# A minibinder against a putative rhamnosyltransferase

The starting design is a 77-residue minibinder that sets a helix and a strand against putative UDP-rhamnose:rhamnosyltransferase 1 from Petrosaviidae, or possibly one domain of it. All structures and effects on binding are computed predictions, not measurements.

Target: MDASSGSMHVLMLPWLAFGHILPFTELAKRIARQGRRVTLLSTPRNTRRLIRIPPELAGLVRVVDVHLPHVEGLPEDAEASIDLPSDDPRPYLRQAYDVAFADKL

Starting design: LRFIRRLVDALYRAVLDFLDEEEEEEEEEEEEDNVVVYAANLFPDDDDDDDSDYVLRFRKKGKGPKVGEVRLRIKKD

The binder's helix lays Leu7, Val8, Leu11, Tyr12 and Val15 along the target helix running from Pro23 to Gln34. Its first strand pairs with the target's backbone from His9 to Leu13. Each mutant is made from, and compared with, the best design so far, called the baseline.

## Aspartate 46 to glycine

Binder Asp46, in a loop, only grazes target Arg94. Replacing it leaves the ranking about level. Glycine brushes target Arg90 and the strand pairing shifts, so the aspartate seems to contribute little here.

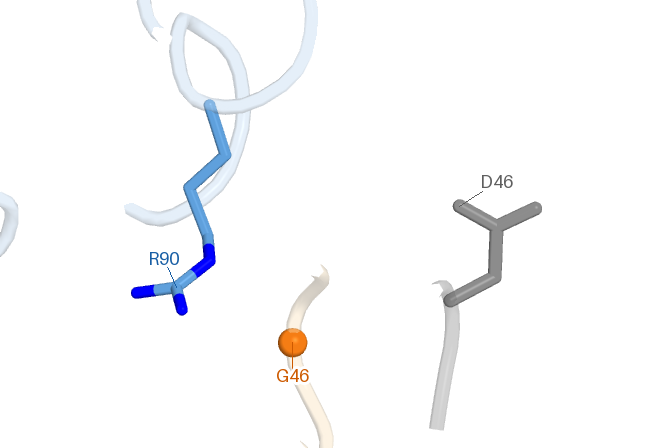
Aspartate 46 to glycine near target Arg90, with the old binder overlaid on the new pose, the old side chain gray, the new orange and target residues blue. In every panel, a dashed line is a polar contact in that particular model; the description keeps to bonds found in a majority of the models.

## Tyrosine 54 to aspartate

Tyr54, on the binder's second strand, rests on target His20 and hydrogen-bonds to the backbone of Gly19. The change is predicted to impair binding. No reliable pose emerges; a short, charged side chain probably cannot replace the ring's reach and packing.

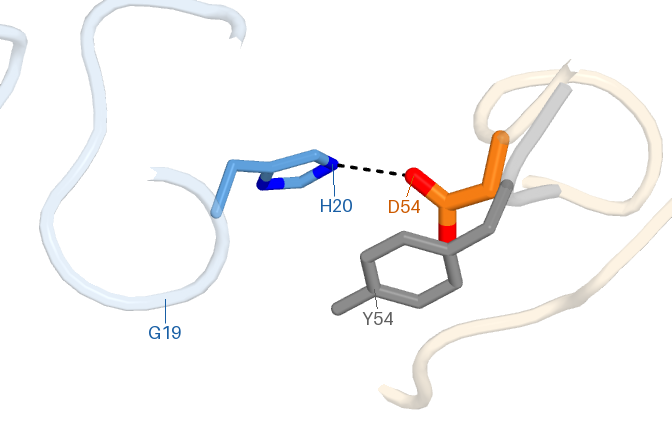
Tyrosine 54 to aspartate, with target Gly19 and His20.

## Alanine 40 to tyrosine

Ala40, on the binder's first strand, makes backbone hydrogen bonds with target Leu11 and Leu13. The modelled interface is about as good with tyrosine. The new residue only skims target Leu13, while binder Val35 and Val37 take up backbone pairing, so the added bulk apparently finds no useful fit.

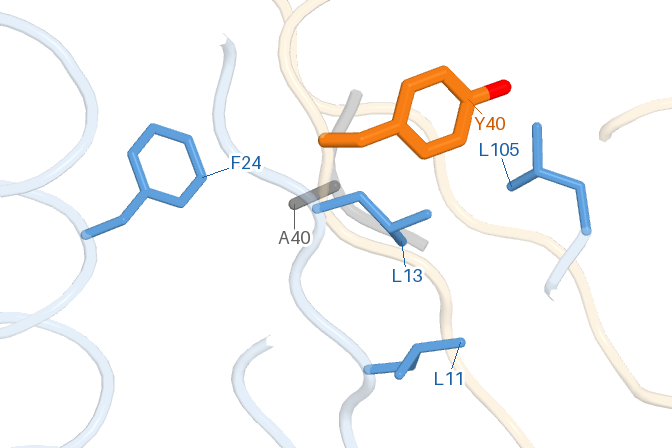
Alanine 40 to tyrosine, with target Leu11, Leu13, Phe24 and Leu105.

## Valine 37 to methionine

Binder Val37, on the same strand, lies against target Leu11. This mutant ranks alongside the baseline. Methionine packs on target Val10 and pairs with Leu11's backbone, but binder Ala40 loses its bond to target Leu13. Gains and losses may cancel.

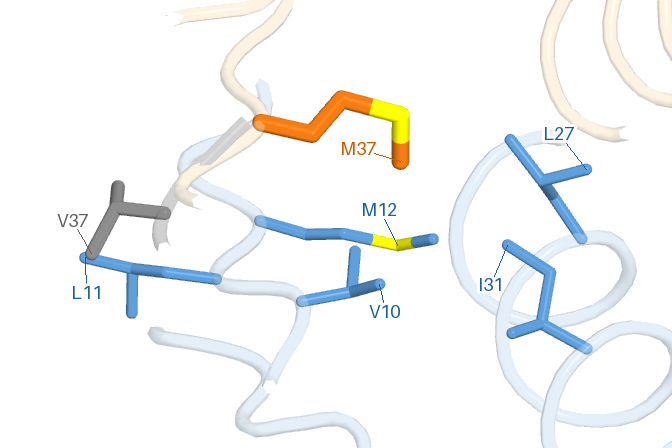
Valine 37 to methionine, old binder overlaid on the new pose, with target Val10, Leu11, Met12, Leu27 and Ile31.

## Alanine 40 to isoleucine

Binder Ala40 holds target Leu11 and Leu13 through its backbone alone. With isoleucine the modelled interface improves, and this becomes the baseline. Ile40 keeps the pairing and adds packing on target Val10 and Phe24. Its branched, strand-favoring side chain likely fills a hydrophobic space that alanine cannot reach and tyrosine fits poorly.

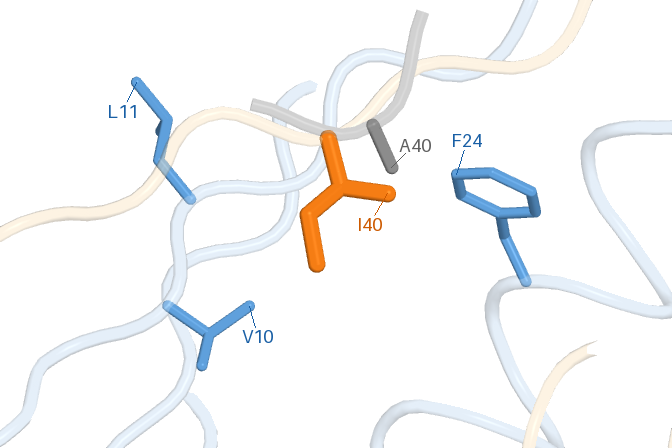
Alanine 40 to isoleucine, with target Val10, Leu11 and Phe24.

## Tyrosine 12 to glycine

Tyr12, in the binder's helix, lies across target Leu27, Arg30 and Ile31. The mutant ranks lower and has no dependable pose. Glycine removes the ring's packing and tends to destabilize helices; either could explain the loss.

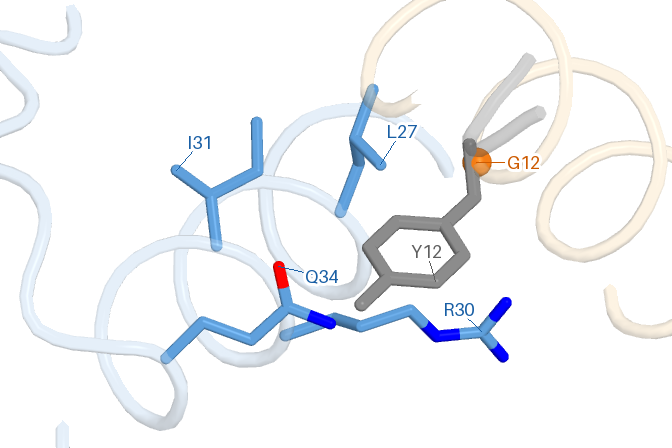
Tyrosine 12 to glycine, with target Leu27, Arg30, Ile31 and Gln34.

## Leucine 7 to phenylalanine

Leu7, early in the binder's helix, sits on target Pro23. Phenylalanine is predicted to impair binding. It still meets Pro23, but binder Leu11 loses contact with target Phe24, suggesting that the larger ring disturbs the helix's seating.

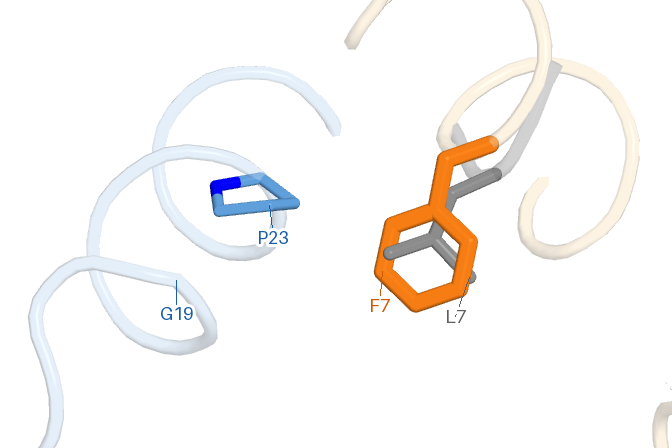
Leucine 7 to phenylalanine, with target Gly19 and Pro23.

## Tyrosine 38 to valine

Binder Tyr38 packs on target Met8 and pairs with the backbone of His9 and Leu11. The ranking hardly moves. Valine only brushes the target strand, while binder Tyr54, Leu56 and Arg59 pick up contacts that may compensate.

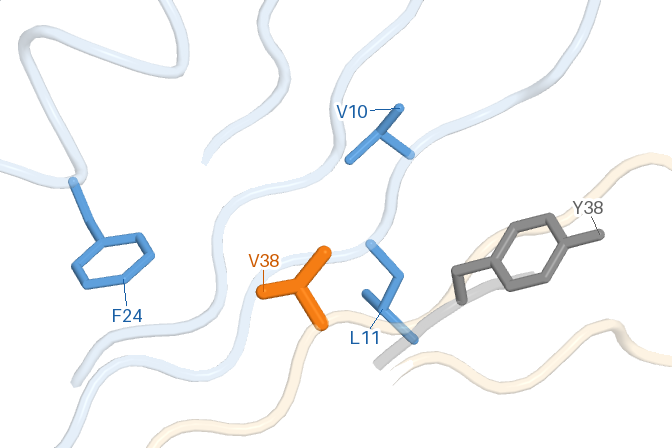
Tyrosine 38 to valine, old binder overlaid on the new pose, with target Val10, Leu11 and Phe24.

## Tyrosine 12 to asparagine

Binder Tyr12 covers target Leu27, Arg30 and Ile31. With asparagine the modelled interface deteriorates, and the pose is uncertain. As with glycine, a small residue ill suited to helices probably leaves this largely nonpolar patch uncovered.

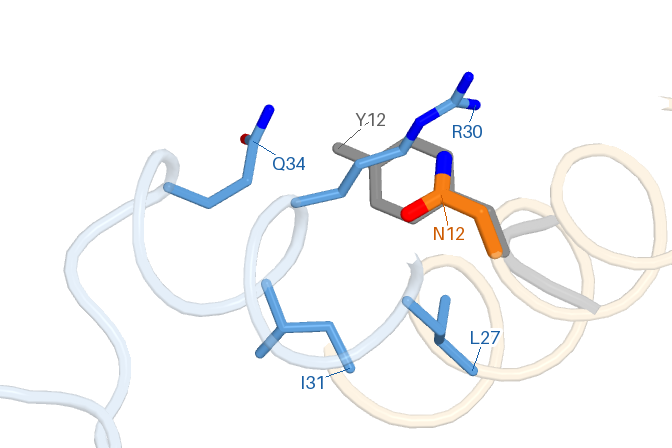
Tyrosine 12 to asparagine, with target Leu27, Arg30, Ile31 and Gln34.

## Phenylalanine 43 to tyrosine

Phe43 ends the binder's first strand, against target Trp15 and Tyr97. Predicted binding is essentially unchanged. Tyrosine keeps the Trp15 contact but loses Tyr97, and its hydroxyl brings no evident benefit.

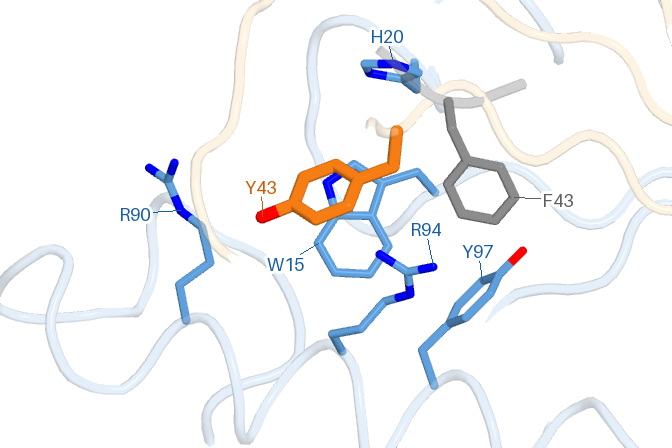
Phenylalanine 43 to tyrosine, with target Trp15, His20, Arg90, Arg94 and Tyr97.

## Leucine 7 to phenylalanine and valine 36 to leucine

Binder Leu7 touches target Pro23, while binder Val36 pairs with the backbone of target Ser7 and His9. Together the changes rank far lower, with no trustworthy pose. Phe7 was already unfavorable alone; Leu36 may add to the cost, but it is not tested separately.

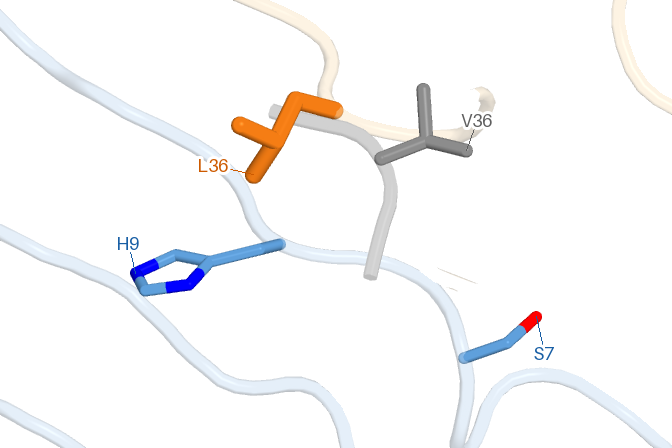
Valine 36 to leucine, with target Ser7 and His9.

## Tyrosine 12 to phenylalanine

Binder Tyr12 rests its ring on target Leu27, Arg30 and Ile31. Removing the hydroxyl makes little difference to the ranking. Phenylalanine keeps those contacts and also reaches target Gln34. Set beside glycine and asparagine, this suggests that the ring is what matters.

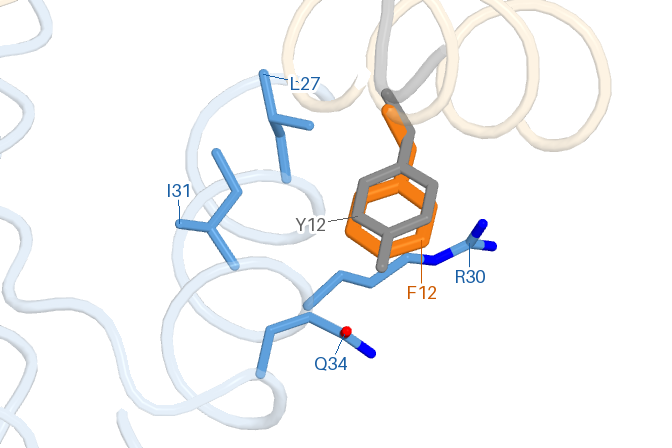
Tyrosine 12 to phenylalanine, with target Leu27, Arg30, Ile31 and Gln34.

## Valine 8 to glutamine and arginine 59 to methionine

Val8, in the binder's helix, packs on target Pro23, Glu26 and Arg30; Arg59, on its second strand, touches target Leu105. The pair is predicted to impair binding. Without a reliable pose or separate mutants, the loss cannot be assigned to either change.

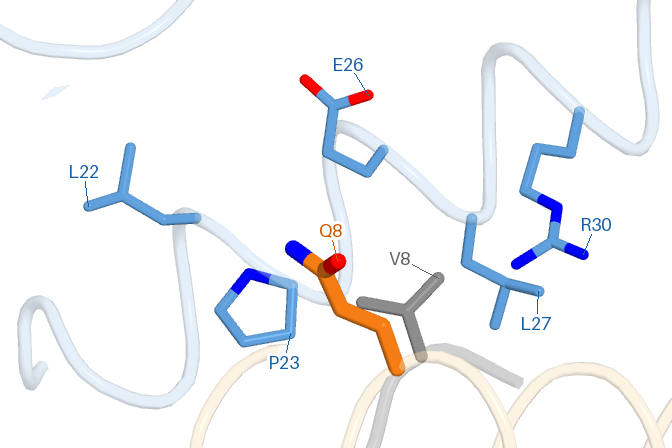
Valine 8 to glutamine, with target Leu22, Pro23, Glu26, Leu27 and Arg30.

## Leucine 11 to methionine and valine 36 to serine

Binder Leu11 packs on target Phe24 and Leu27, and binder Val36 pairs with target Ser7 and His9. The modelled interface improves greatly, and both changes enter the baseline. The new residues keep the same partners, so the contacts do not explain the gain. Flexible methionine might fit better, or serine might suit the strand's edge, but neither is isolated.

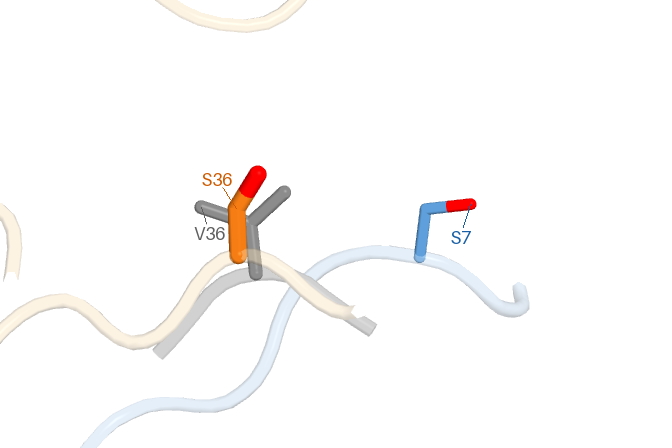
Valine 36 to serine, with target Ser7.

## Leucine 7 to phenylalanine, alongside Met11 and Ser36

Binder Leu7 still sits on target Pro23. In this setting, phenylalanine ranks far lower. The ring stays on Pro23, which binder Met11 now touches too. Crowding is again plausible, though the contacts alone do not account for so large a drop.

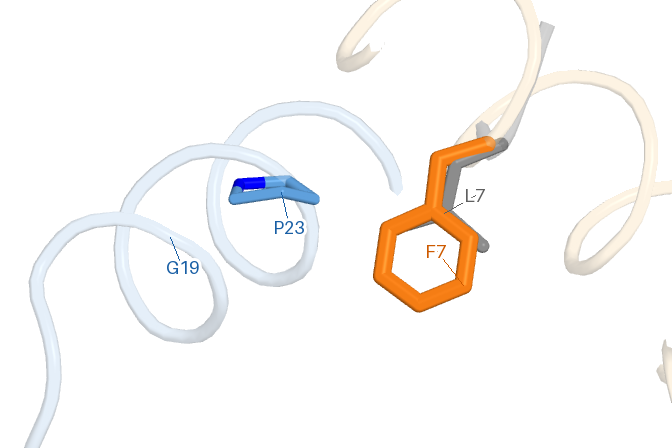
Leucine 7 to phenylalanine, with target Gly19 and Pro23.

## Aspartate 20 to asparagine

Asp20, in the binder's helix, forms a salt bridge with target Arg36. Predicted binding holds steady. Neutral asparagine makes only glancing contact with the arginine, so this charge pair appears dispensable.

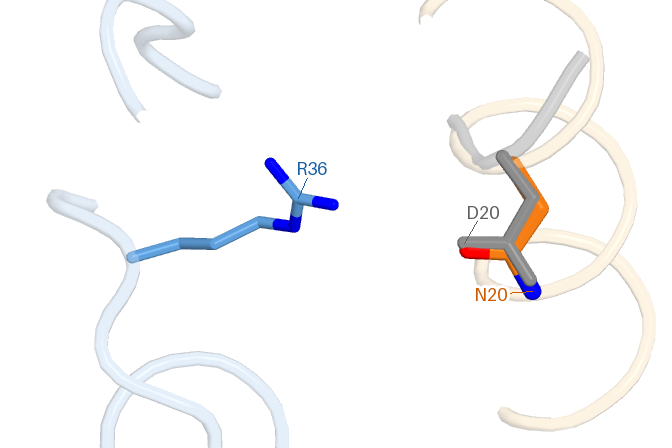
Aspartate 20 to asparagine, with target Arg36.

## Leucine 56 to tyrosine

Leu56, on the binder's second strand, lightly touches target Phe24. The modelled interface deteriorates sharply, leaving no credible pose. A bulky ring with a polar tip may crowd the packing around Phe24 or upset the binder's own fold.

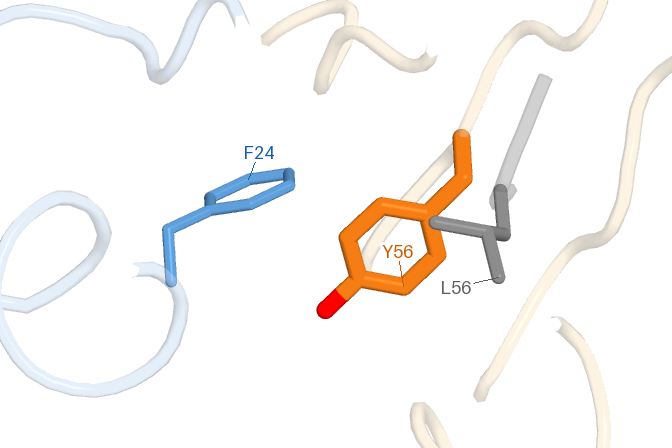
Leucine 56 to tyrosine, with target Phe24.

## Tyrosine 12 to glycine and isoleucine 40 to methionine

Binder Tyr12 now spans target Leu27, Arg30, Ile31 and Gln34, hydrogen-bonding to the last. Binder Ile40 packs on target Val10 and Phe24. This mutant ranks much lower. Gly12 only grazes target Leu27, whereas Met40 keeps isoleucine's contacts and adds target Met12. Losing the ring is the likelier cause, given the earlier glycine mutant, but methionine's own effect is unknown.

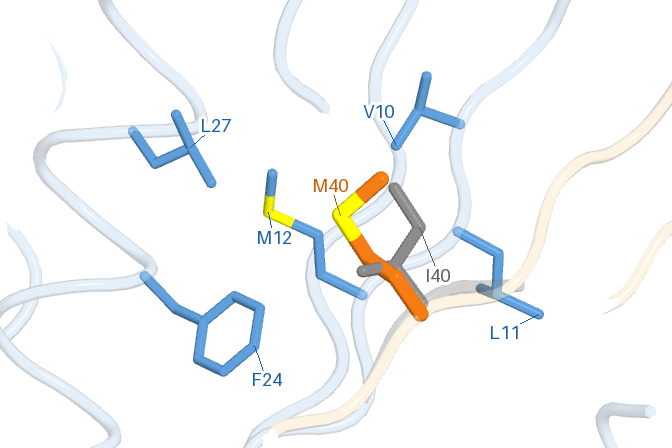
Isoleucine 40 to methionine, with target Val10, Leu11, Met12, Phe24 and Leu27.

## Asparagine 41 to glutamine

Asn41, on the binder's first strand, lies against target Leu13. Glutamine is predicted to improve binding and is kept. It retains that contact and adds a hydrogen bond to target Tyr97, probably because the extra methylene brings its amide within reach.

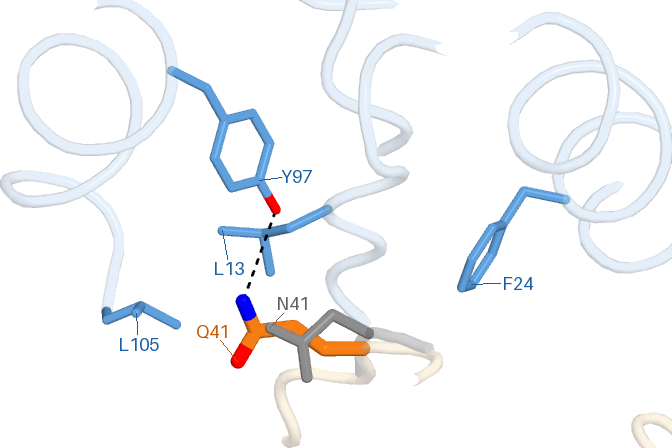
Asparagine 41 to glutamine, with target Leu13, Phe24, Tyr97 and Leu105.

## The final design

The best design carries Met11, Ser36, Ile40 and Gln41. It ranks far above the start, and its interface is predicted with confidence.

Final design: LRFIRRLVDAMYRAVLDFLDEEEEEEEEEEEEDNVSVYAIQLFPDDDDDDDSDYVLRFRKKGKGPKVGEVRLRIKKD

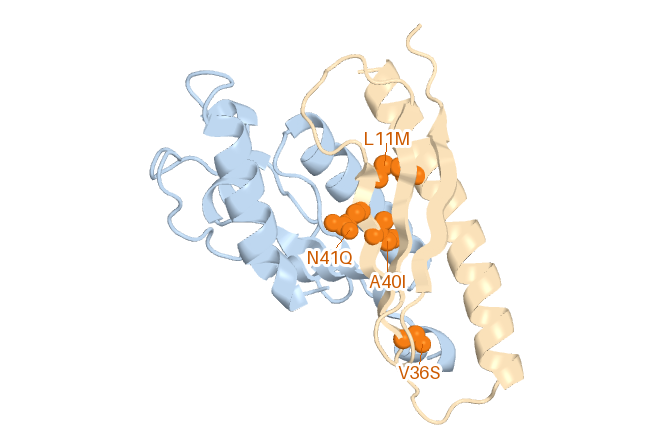
The final complex, target pale blue and binder pale orange, with side chains that differ from the start as orange spheres.

## What this target wants

The predictions favor a hydrophobic helix face against the target's Pro23 to Gln34 stretch. On the binder, they favor leucine over phenylalanine at 7 and an aromatic ring at 12, where tyrosine and phenylalanine both serve. Methionine at 11, on target Phe24 and Leu27, is supported only together with serine at 36.

They also favor a strand paired with the target's backbone from Ser7 to Leu13. Binder position 40 does best with a branched aliphatic side chain on target Val10 and Phe24, and 41 with an amide long enough to reach target Tyr97. Binder positions 20, 37, 38, 43 and 46 tolerated the changes tried. The final model adds salt bridges from binder Asp45 and Asp47 to target Arg94 and Arg90, but their worth is untested.

The predictions argue against glycine or asparagine at binder position 12, aspartate in place of Tyr54, and larger rings in place of Leu7 or Leu56.